The site on this biotin/lipoyl-binding carrier protein from Actinomycetes poses a mixed chemical problem. Flexible, greasy methionines, a valine and an isoleucine lie among acidic side chains and loop backbone, so a binder has to cover nonpolar surface without stranding the polar groups beside it.

The target sequence is: MAARERVSHRYAAKRNPTSKETGMSDEIRAEMVANVWKITTEVGAEVSEGDTLVILESMKMEIPVVAESEGTVSRIAVNEGDVVQEGDLIAVIG

The starting design, a 63-residue helical minibinder, is: PSPAEMLERIAAAPFEEAQSGYRWLKRLARRLARRGEMSPREAREFRELVREALDELEEAERQ

A model of the two together, with the target as the first chain:
Amino acid sequence: MAARERVSHRYAAKRNPTSKETGMSDEIRAEMVANVWKITTEVGAEVSEGDTLVILESMKMEIPVVAESEGTVSRIAVNEGDVVQEGDLIAVIG
Amino acid sequence: PSPAEMLERIAAAPFEEAQSGYRWLKRLARRLARRGEMSPREAREFRELVREALDELEEAERQ
Repeated sequence: MAARERVSHRYAAKRNPTSKETGMSDEIRAEMVANVWKITTEVGAEVSEGDTLVILESMKMEIPVVAESEGTVSRIAVNEGDVVQEGDLIAVIG
Repeated sequence: PSPAEMLERIAAAPFEEAQSGYRWLKRLARRLARRGEMSPREAREFRELVREALDELEEAERQ
């Protein structure tokens, strides 16, 4: 059974990734309850570690969501004005 | 905002936002220490303050 193989490449969040296909991309997820205030990137943009992708608003603070690695933005899963919960997908790099 | 300002703003938020905000701050401190942007000692002290604040928040919620 390939359960360990399907799990092994979600390592961005844990040791055994879920799928080989996802092990080559970086999923950026919300770390708290927040509103999406600004989306500062776009699908197809090339980013480096530290580049801001999205700005969230929570607790009266602006919270930048930044790329954790170099790559190309392949997906933006949120829209300006959305409310996100801890764990919600925001963007995919690669 | 500064770490002290972040703590202050989180402390003023409703319970669920504050709870998740404190968890986010602990993770942030670990990331900054791994990247060398915060010393291990500063990160430990900051996480300890955050832990104490989170404990107080959860204790008050039990009241």

All structures here are predictions, and every effect on binding is computed from them rather than measured.

At the outset, the binder's first helix and adjoining loops lie against target Met59 and Met61. Its second helix covers target Met32, Val33 and Ile63 and presents arginines to target Glu31 and Glu86. Each design is made from the running best, and its swaps carry forward only if it takes over that place.

The first design has asparagine in place of Ser20, a second-helix residue that rests on target Met32 and hydrogen-bonds to the backbone of target Val33. Of the two, the running best and the asparagine variant, the better predicted binder is the running best. The variant has no reliable docking arrangement. Asparagine can hydrogen-bond too, but its longer amide probably fits poorly where a short hydroxyl reaches the backbone.

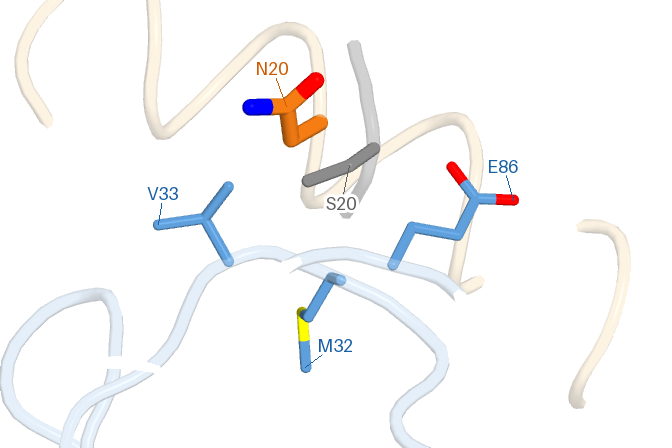
Asparagine (orange) in place of binder Ser20 (gray), with target Met32, Val33 and Glu86 in blue. Dashes in these pictures mark polar contacts in a single prediction; the description keeps to bonds found in a majority of the models.

Next comes alanine in place of Arg27, also on the second helix. This arginine lies along target Glu31, hydrogen-bonds to its backbone, and forms salt bridges with both it and target Glu86. The alanine form is predicted to grip the target less tightly, and its placement is uncertain. A methyl group offers neither charge nor reach, so the binder presumably loses an anchor on the acidic patch.

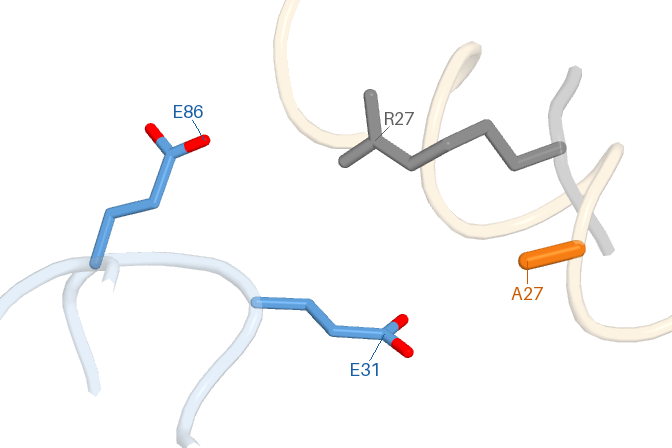
Alanine in place of binder Arg27, with target Glu31 and Glu86.

Another design puts leucine in place of Ser20, the serine against target Met32 and the Val33 backbone. With leucine, predicted binding weakens sharply, and no dependable complex emerges. Leucine might seem a natural partner for methionine, but it adds bulk and removes the hydroxyl. Taken with asparagine, this suggests a tight spot suited to a small polar residue.

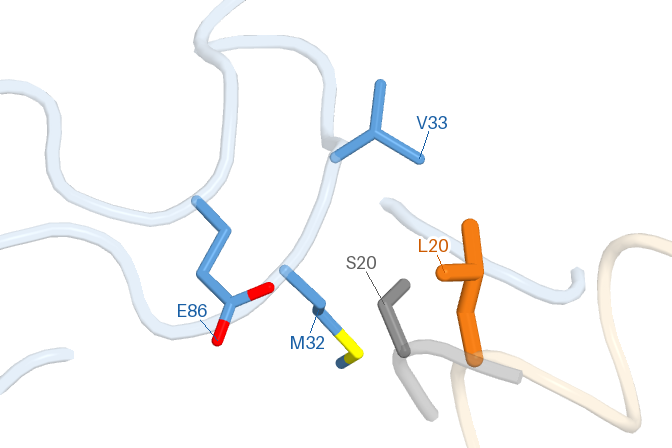
Leucine in place of binder Ser20, with target Met32, Val33 and Glu86.

Three swaps come together: asparagine in place of Arg9, leucine in place of Arg23 and glutamate in place of Arg31. On the first helix, Arg9 touches target Met61 and hydrogen-bonds to the target's Lys60 backbone; on the second, Arg23 and Arg31 pair with target Glu86 and Glu31, respectively. The combination makes predicted binding much weaker, with no settled position for the binder. Removing salt bridges and setting an acid opposite an acid are plausible causes, though no single swap can be blamed.

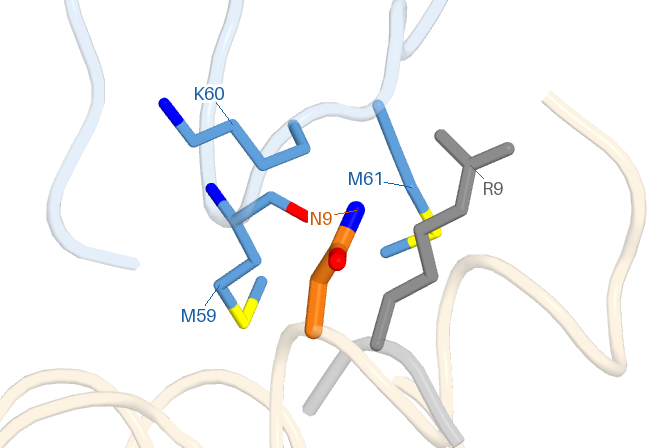
Asparagine in place of binder Arg9, with target Met59, Lys60 and Met61.

Aspartate in place of Glu17 shortens a second-helix side chain that leans on target Val33. This leaves the binder's modelled hold much looser than that of the running best. There is no trustworthy geometry to inspect, but the charge is unchanged, so reach may matter here, as may aspartate's lower tendency to form a helix.

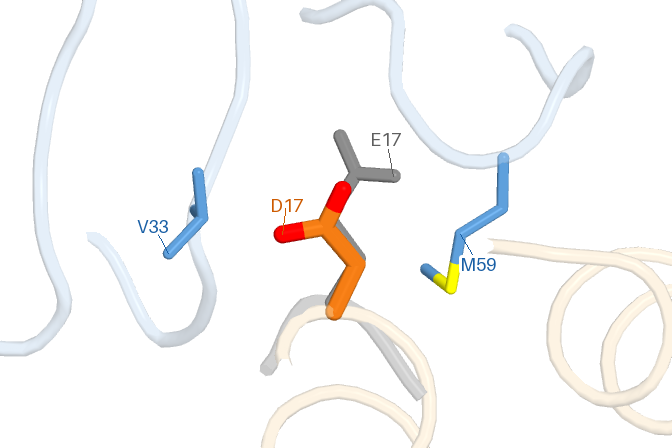
Aspartate in place of binder Glu17, with target Val33 and Met59.

Now take tyrosine in place of Trp24, whose ring sits midway along the second helix against target Glu31, Met32 and Ile63. Between the running best and the tyrosine variant, the better predicted binder is the variant, and Tyr24 carries forward. It touches the same target residues, while binder Glu17 moves from target Val33 to Met59. The smaller ring may let the helix settle differently while still covering the nonpolar patch.

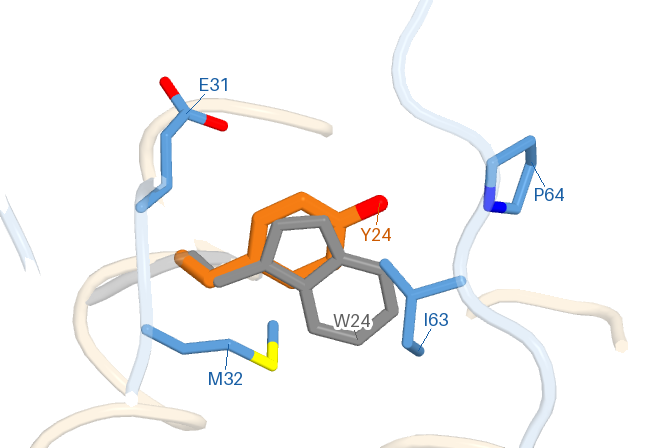
Tyrosine in place of binder Trp24, with target Glu31, Met32, Ile63 and Pro64.

The next design has lysine in place of Arg35 and glutamine in place of Glu61. Binder Arg35, at the end of the second helix, grazes target Glu49, Val66, Ala67 and Glu68; binder Glu61, on the third, has no lasting contact. This form is expected to grip less tightly. Lys35 brushes only target Glu49, so arginine's broader head may have helped, but such faint contacts are a thin explanation and the two swaps are not separated.

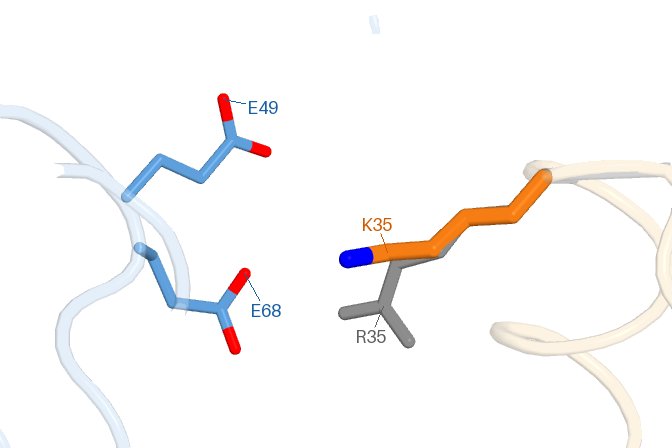
Lysine in place of binder Arg35, with target Glu49 and Glu68.

Then come valine in place of Pro3, tryptophan in place of Ile10 and glutamine in place of Leu28. Only Ile10, on the first helix, steadily touches the target, at Met59. With these swaps, predicted binding improves, and all three join the running best. Trp10 spreads over target Ser58, Met61 and Ile63 and hydrogen-bonds to that serine. Binder Glu17 also bonds to target Ser58 and regains target Val33. An indole, with its broad face and NH donor, suits this mixed surface and is the likeliest contributor, although it is not tested alone.

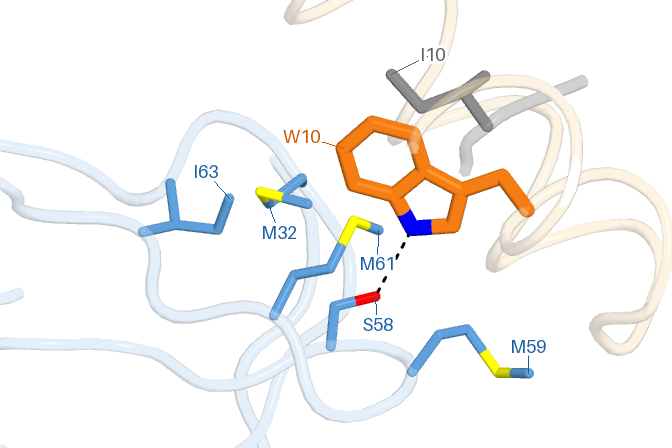
Tryptophan in place of binder Ile10, with target Met32, Ser58, Met59, Met61 and Ile63.

Charges along the second helix change with arginine in place of Glu16, asparagine in place of Arg31 and glutamate in place of Arg35. Binder Arg31 at this point bridges to target Glu31 and Glu68, while Glu16 skims target Val33 and Arg35 skims target Glu49. These swaps make computed binding far weaker. The binder shifts; Arg16 still only skims the valine, and the other two positions lose touch with the target. Losing positive charge opposite acidic residues is the probable cost.

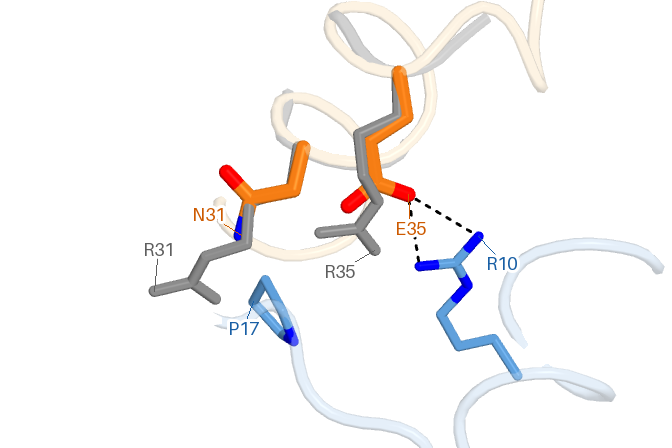
Asparagine in place of binder Arg31 and glutamate in place of binder Arg35, with target Arg10 and Pro17.

Arginine in place of Met6 is paired with phenylalanine in place of Ser20. Binder Met6 lies against target Met61, and Ser20 now nestles against target Met32 and Glu86 while keeping its bond to the Val33 backbone. The pair leaves the predicted hold far looser, with no convincing bound arrangement. A large ring at position 20 fits the earlier suspicion of crowding, though putting a charge against a target methionine could also hurt.

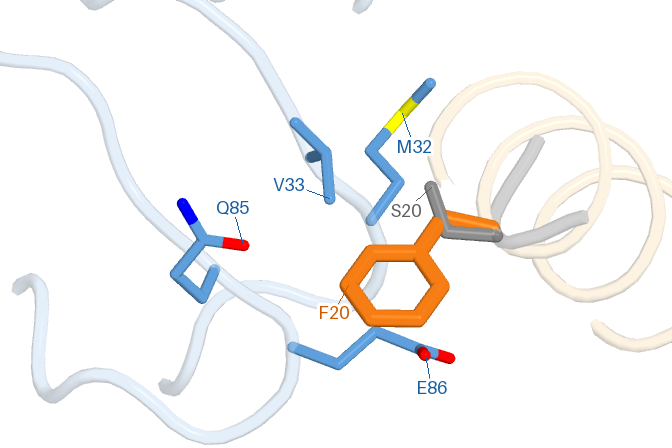
Phenylalanine in place of binder Ser20, with target Met32, Val33, Gln85 and Glu86.

Consider glutamate in place of Arg9, phenylalanine in place of Tyr24 and asparagine in place of Arg27. Arg9 currently meets target Met61 and the Met59 backbone, Tyr24 covers target Glu31, Met32 and Ile63, and Arg27 engages target Glu31 and Glu86. Of the two, the running best is by far the better predicted binder, and the variant cannot be placed reliably. Phenylalanine keeps an aromatic ring, so I suspect the lost arginines, especially given the alanine result at position 27, but the tyrosine hydroxyl may count too.

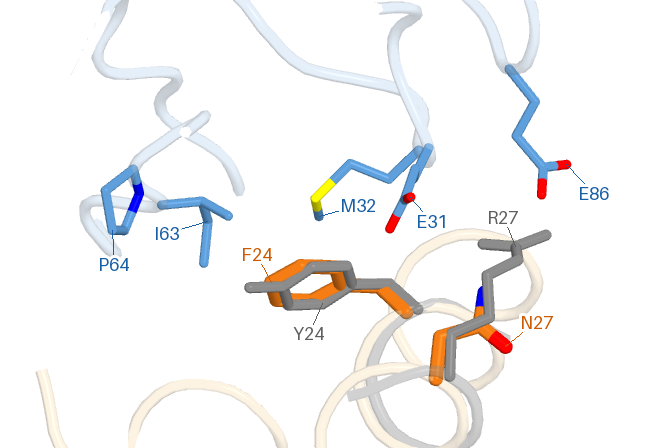
Phenylalanine in place of binder Tyr24 and asparagine in place of binder Arg27, with target Glu31, Met32, Ile63 and Glu86.

Arginine in place of Gln19 and leucine in place of Ala29 alter two second-helix positions that make no regular contact with the target. This form is predicted to grip much more tightly and becomes the running best. Neither new side chain engages the target steadily. Elsewhere, binder Glu17 gains a hydrogen bond to the target's Met59 backbone, and binder Arg31 loses its bridge to target Glu68. The contacts do not readily explain so large a gain; firmer helix packing or a more favorable overall charge is possible.

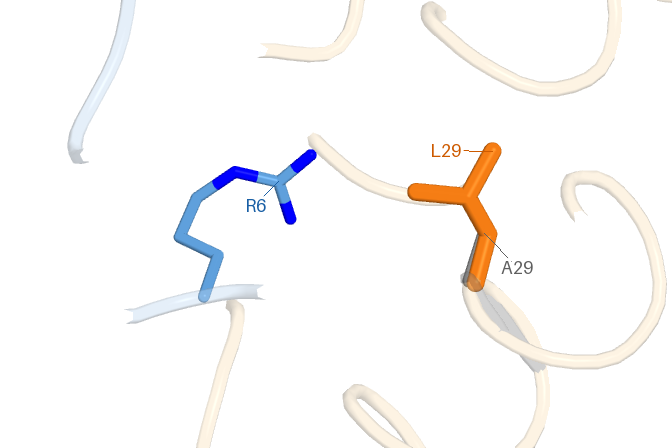
Leucine in place of binder Ala29, with target Arg6.

The following design has leucine in place of Pro1, aspartate in place of Arg31 and methionine in place of Arg35. The N-terminal proline rests on target Met61, Arg31 pairs with target Glu31, and Arg35 grazes target Glu49. With these swaps, modelled binding weakens. Leu1 keeps the methionine contact, but the binder shifts, with Met35 against target Tyr11 and Asp31 just brushing it. Binder Trp10 loses its packing against target Ser58 and Ile63, and binder Glu17 loses its backbone bond. Trading a salt bridge for like charges may unseat the wider interface.

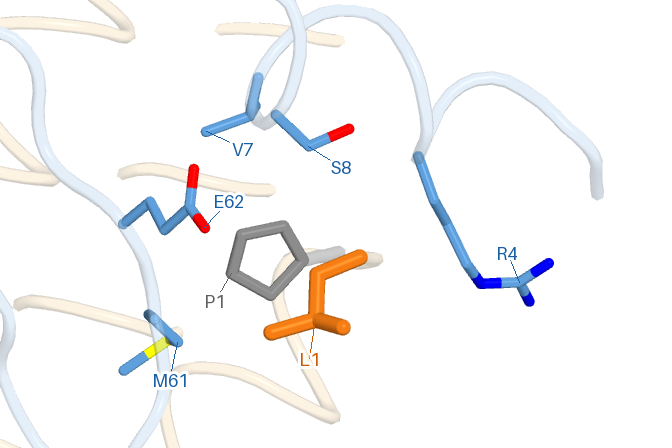
Leucine in place of binder Pro1, with target Arg4, Val7, Ser8, Met61 and Glu62.

Threonine in place of Ala4, phenylalanine in place of Leu32 and aspartate in place of Glu37 affect the first helix, the second helix and the loop after it, all at positions without a steady target partner. Together they make predicted binding about the same, and they are not kept. The new residues also lack steady partners, which probably explains the tolerance.

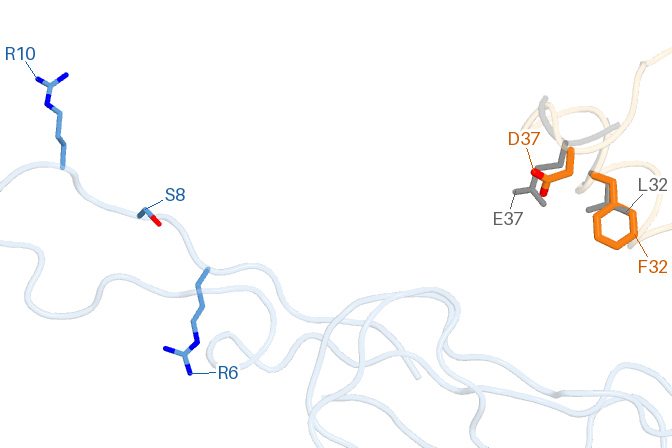
Aspartate in place of binder Glu37 and phenylalanine in place of binder Leu32, with target Arg6, Ser8 and Arg10.

Next are methionine in place of Arg9, valine in place of Gln28 and aspartate in place of Arg35. Arg9 lies on target Met61 and bonds to the Met59 backbone, Gln28 has no consistent contact, and Arg35 grazes target Glu49. The swaps leave the computed hold looser. Met9 preserves the packing but not the hydrogen bond. In the shifted complex, Asp35 meets target Lys14, Val28 brushes target Tyr11, Trp10 no longer packs against target Ser58, and Glu17 loses its bond to target Met59. Arginine's polar tip at position 9 may help fix the alignment, though the other swaps could share the blame.

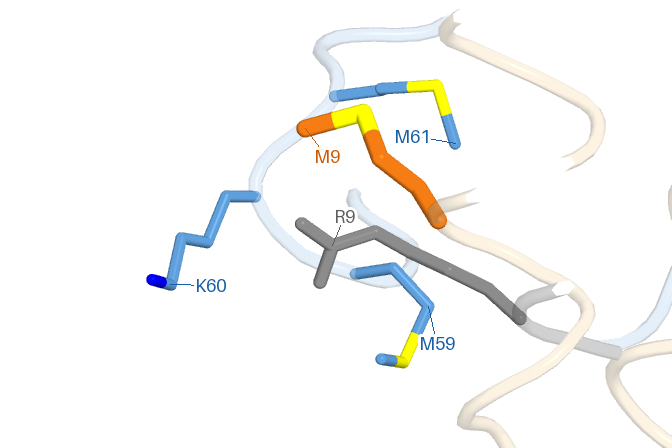
Methionine in place of binder Arg9, with target Met59, Lys60 and Met61.

Glycine in place of Ala4 comes with proline in place of Arg34, in the first and second helices. Neither original residue holds on to the target. Of the running best and this variant, the better predicted binder is the running best. The replacements make no lasting contacts either, so the cause may lie in the fold, since glycine and proline both tend to destabilize helices.

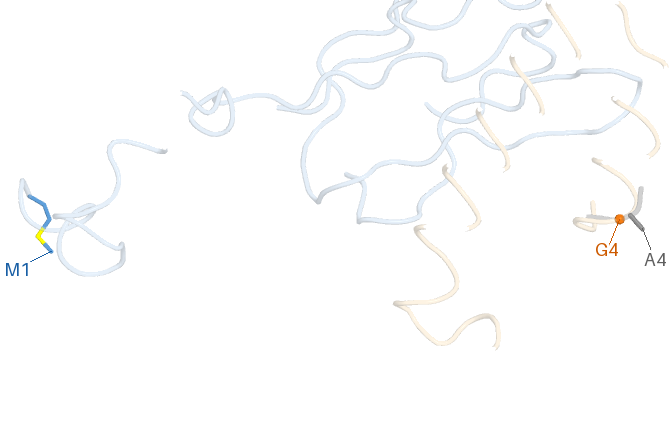
Glycine in place of binder Ala4, with target Met1.

Another design combines methionine in place of Pro1, isoleucine in place of Gly21 and lysine in place of Arg23. Pro1 touches target Met61, while on the second helix Gly21 just reaches target Met32 and Arg23 pairs with target Glu86. This form is predicted to grip far less tightly and finds no well-defined seat. A branched side chain where glycine approaches the target could wedge the surfaces apart, and lysine may not reproduce arginine's pairing, but neither idea is tested separately.

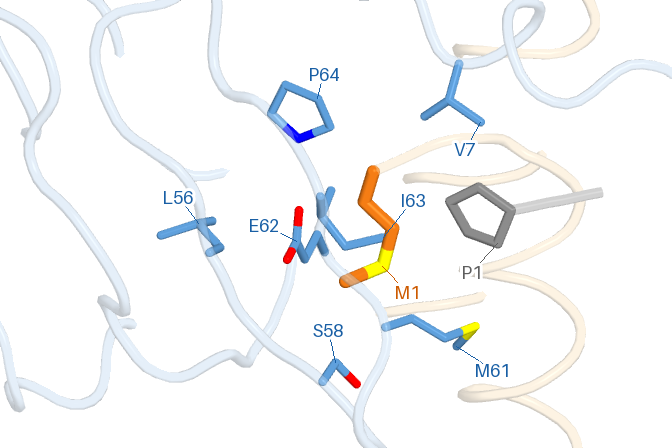
Methionine in place of binder Pro1, with target residues including Ser58, Met61, Glu62 and Ile63.

Asparagine in place of Arg34 changes a residue late in the second helix that has no stable target contact. With asparagine, predicted binding holds roughly steady, and the running best is retained. Asn34 likewise finds no partner, suggesting that an arginine's value depends on what it faces.

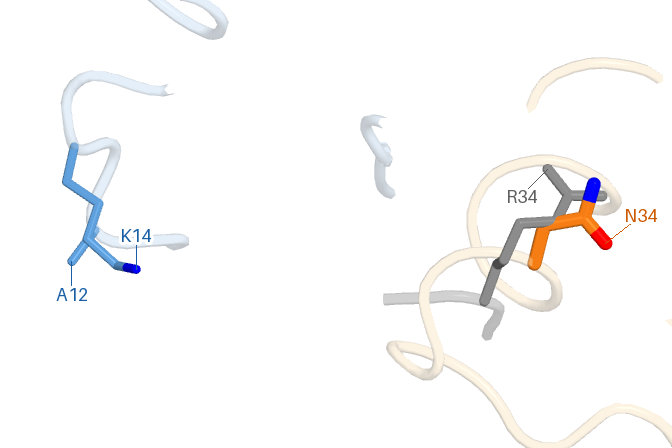
Asparagine in place of binder Arg34, with target Ala12 and Lys14.

The best design overall carries Val3, Trp10, Arg19, Tyr24, Gln28 and Leu29. Its interface is modelled with confidence, and it is predicted to bind far better than the starting design.

Its sequence is: PSVAEMLERWAAAPFEEARSGYRYLKRQLRRLARRGEMSPREAREFRELVREALDELEEAERQ

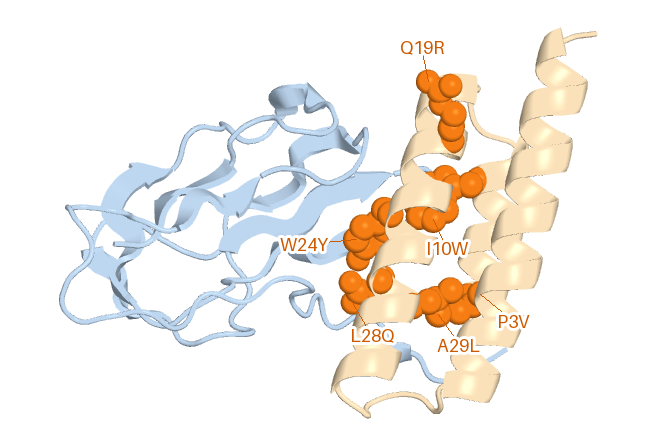
The whole final complex, with the target in pale blue, the binder in pale orange and the side chains that differ from the start as orange spheres.

The predictions favor a binder that covers the target's methionines and satisfies the polar groups among them. Binder Pro1, Met6 and Arg9 gather around target Met61, Ala13 covers target Met59, and Trp10 spans target Met32, Met59, Met61 and Ile63 while bonding to target Ser58. At binder position 24, tyrosine is preferred to tryptophan. The hydrogen bonds appear to need particular lengths: a small serine at 20 for the target's Val33 backbone, glutamate at 17 for target Ser58 and the Met59 backbone, and probably arginine at 9 for that same backbone. Arginines at 23, 27 and 31 complement target Glu86 and Glu31.

The predictions disfavor enlarging binder Ser20, shortening Glu17 or stripping Arg27 to alanine. Less directly, the combined swaps argue against acids at binder positions 9, 31 and 35, bulk at 21, and helix-breaking residues. Positions off the interface still deserve attention, since Arg19 and Leu29 together bring a large predicted gain without steadily touching the target.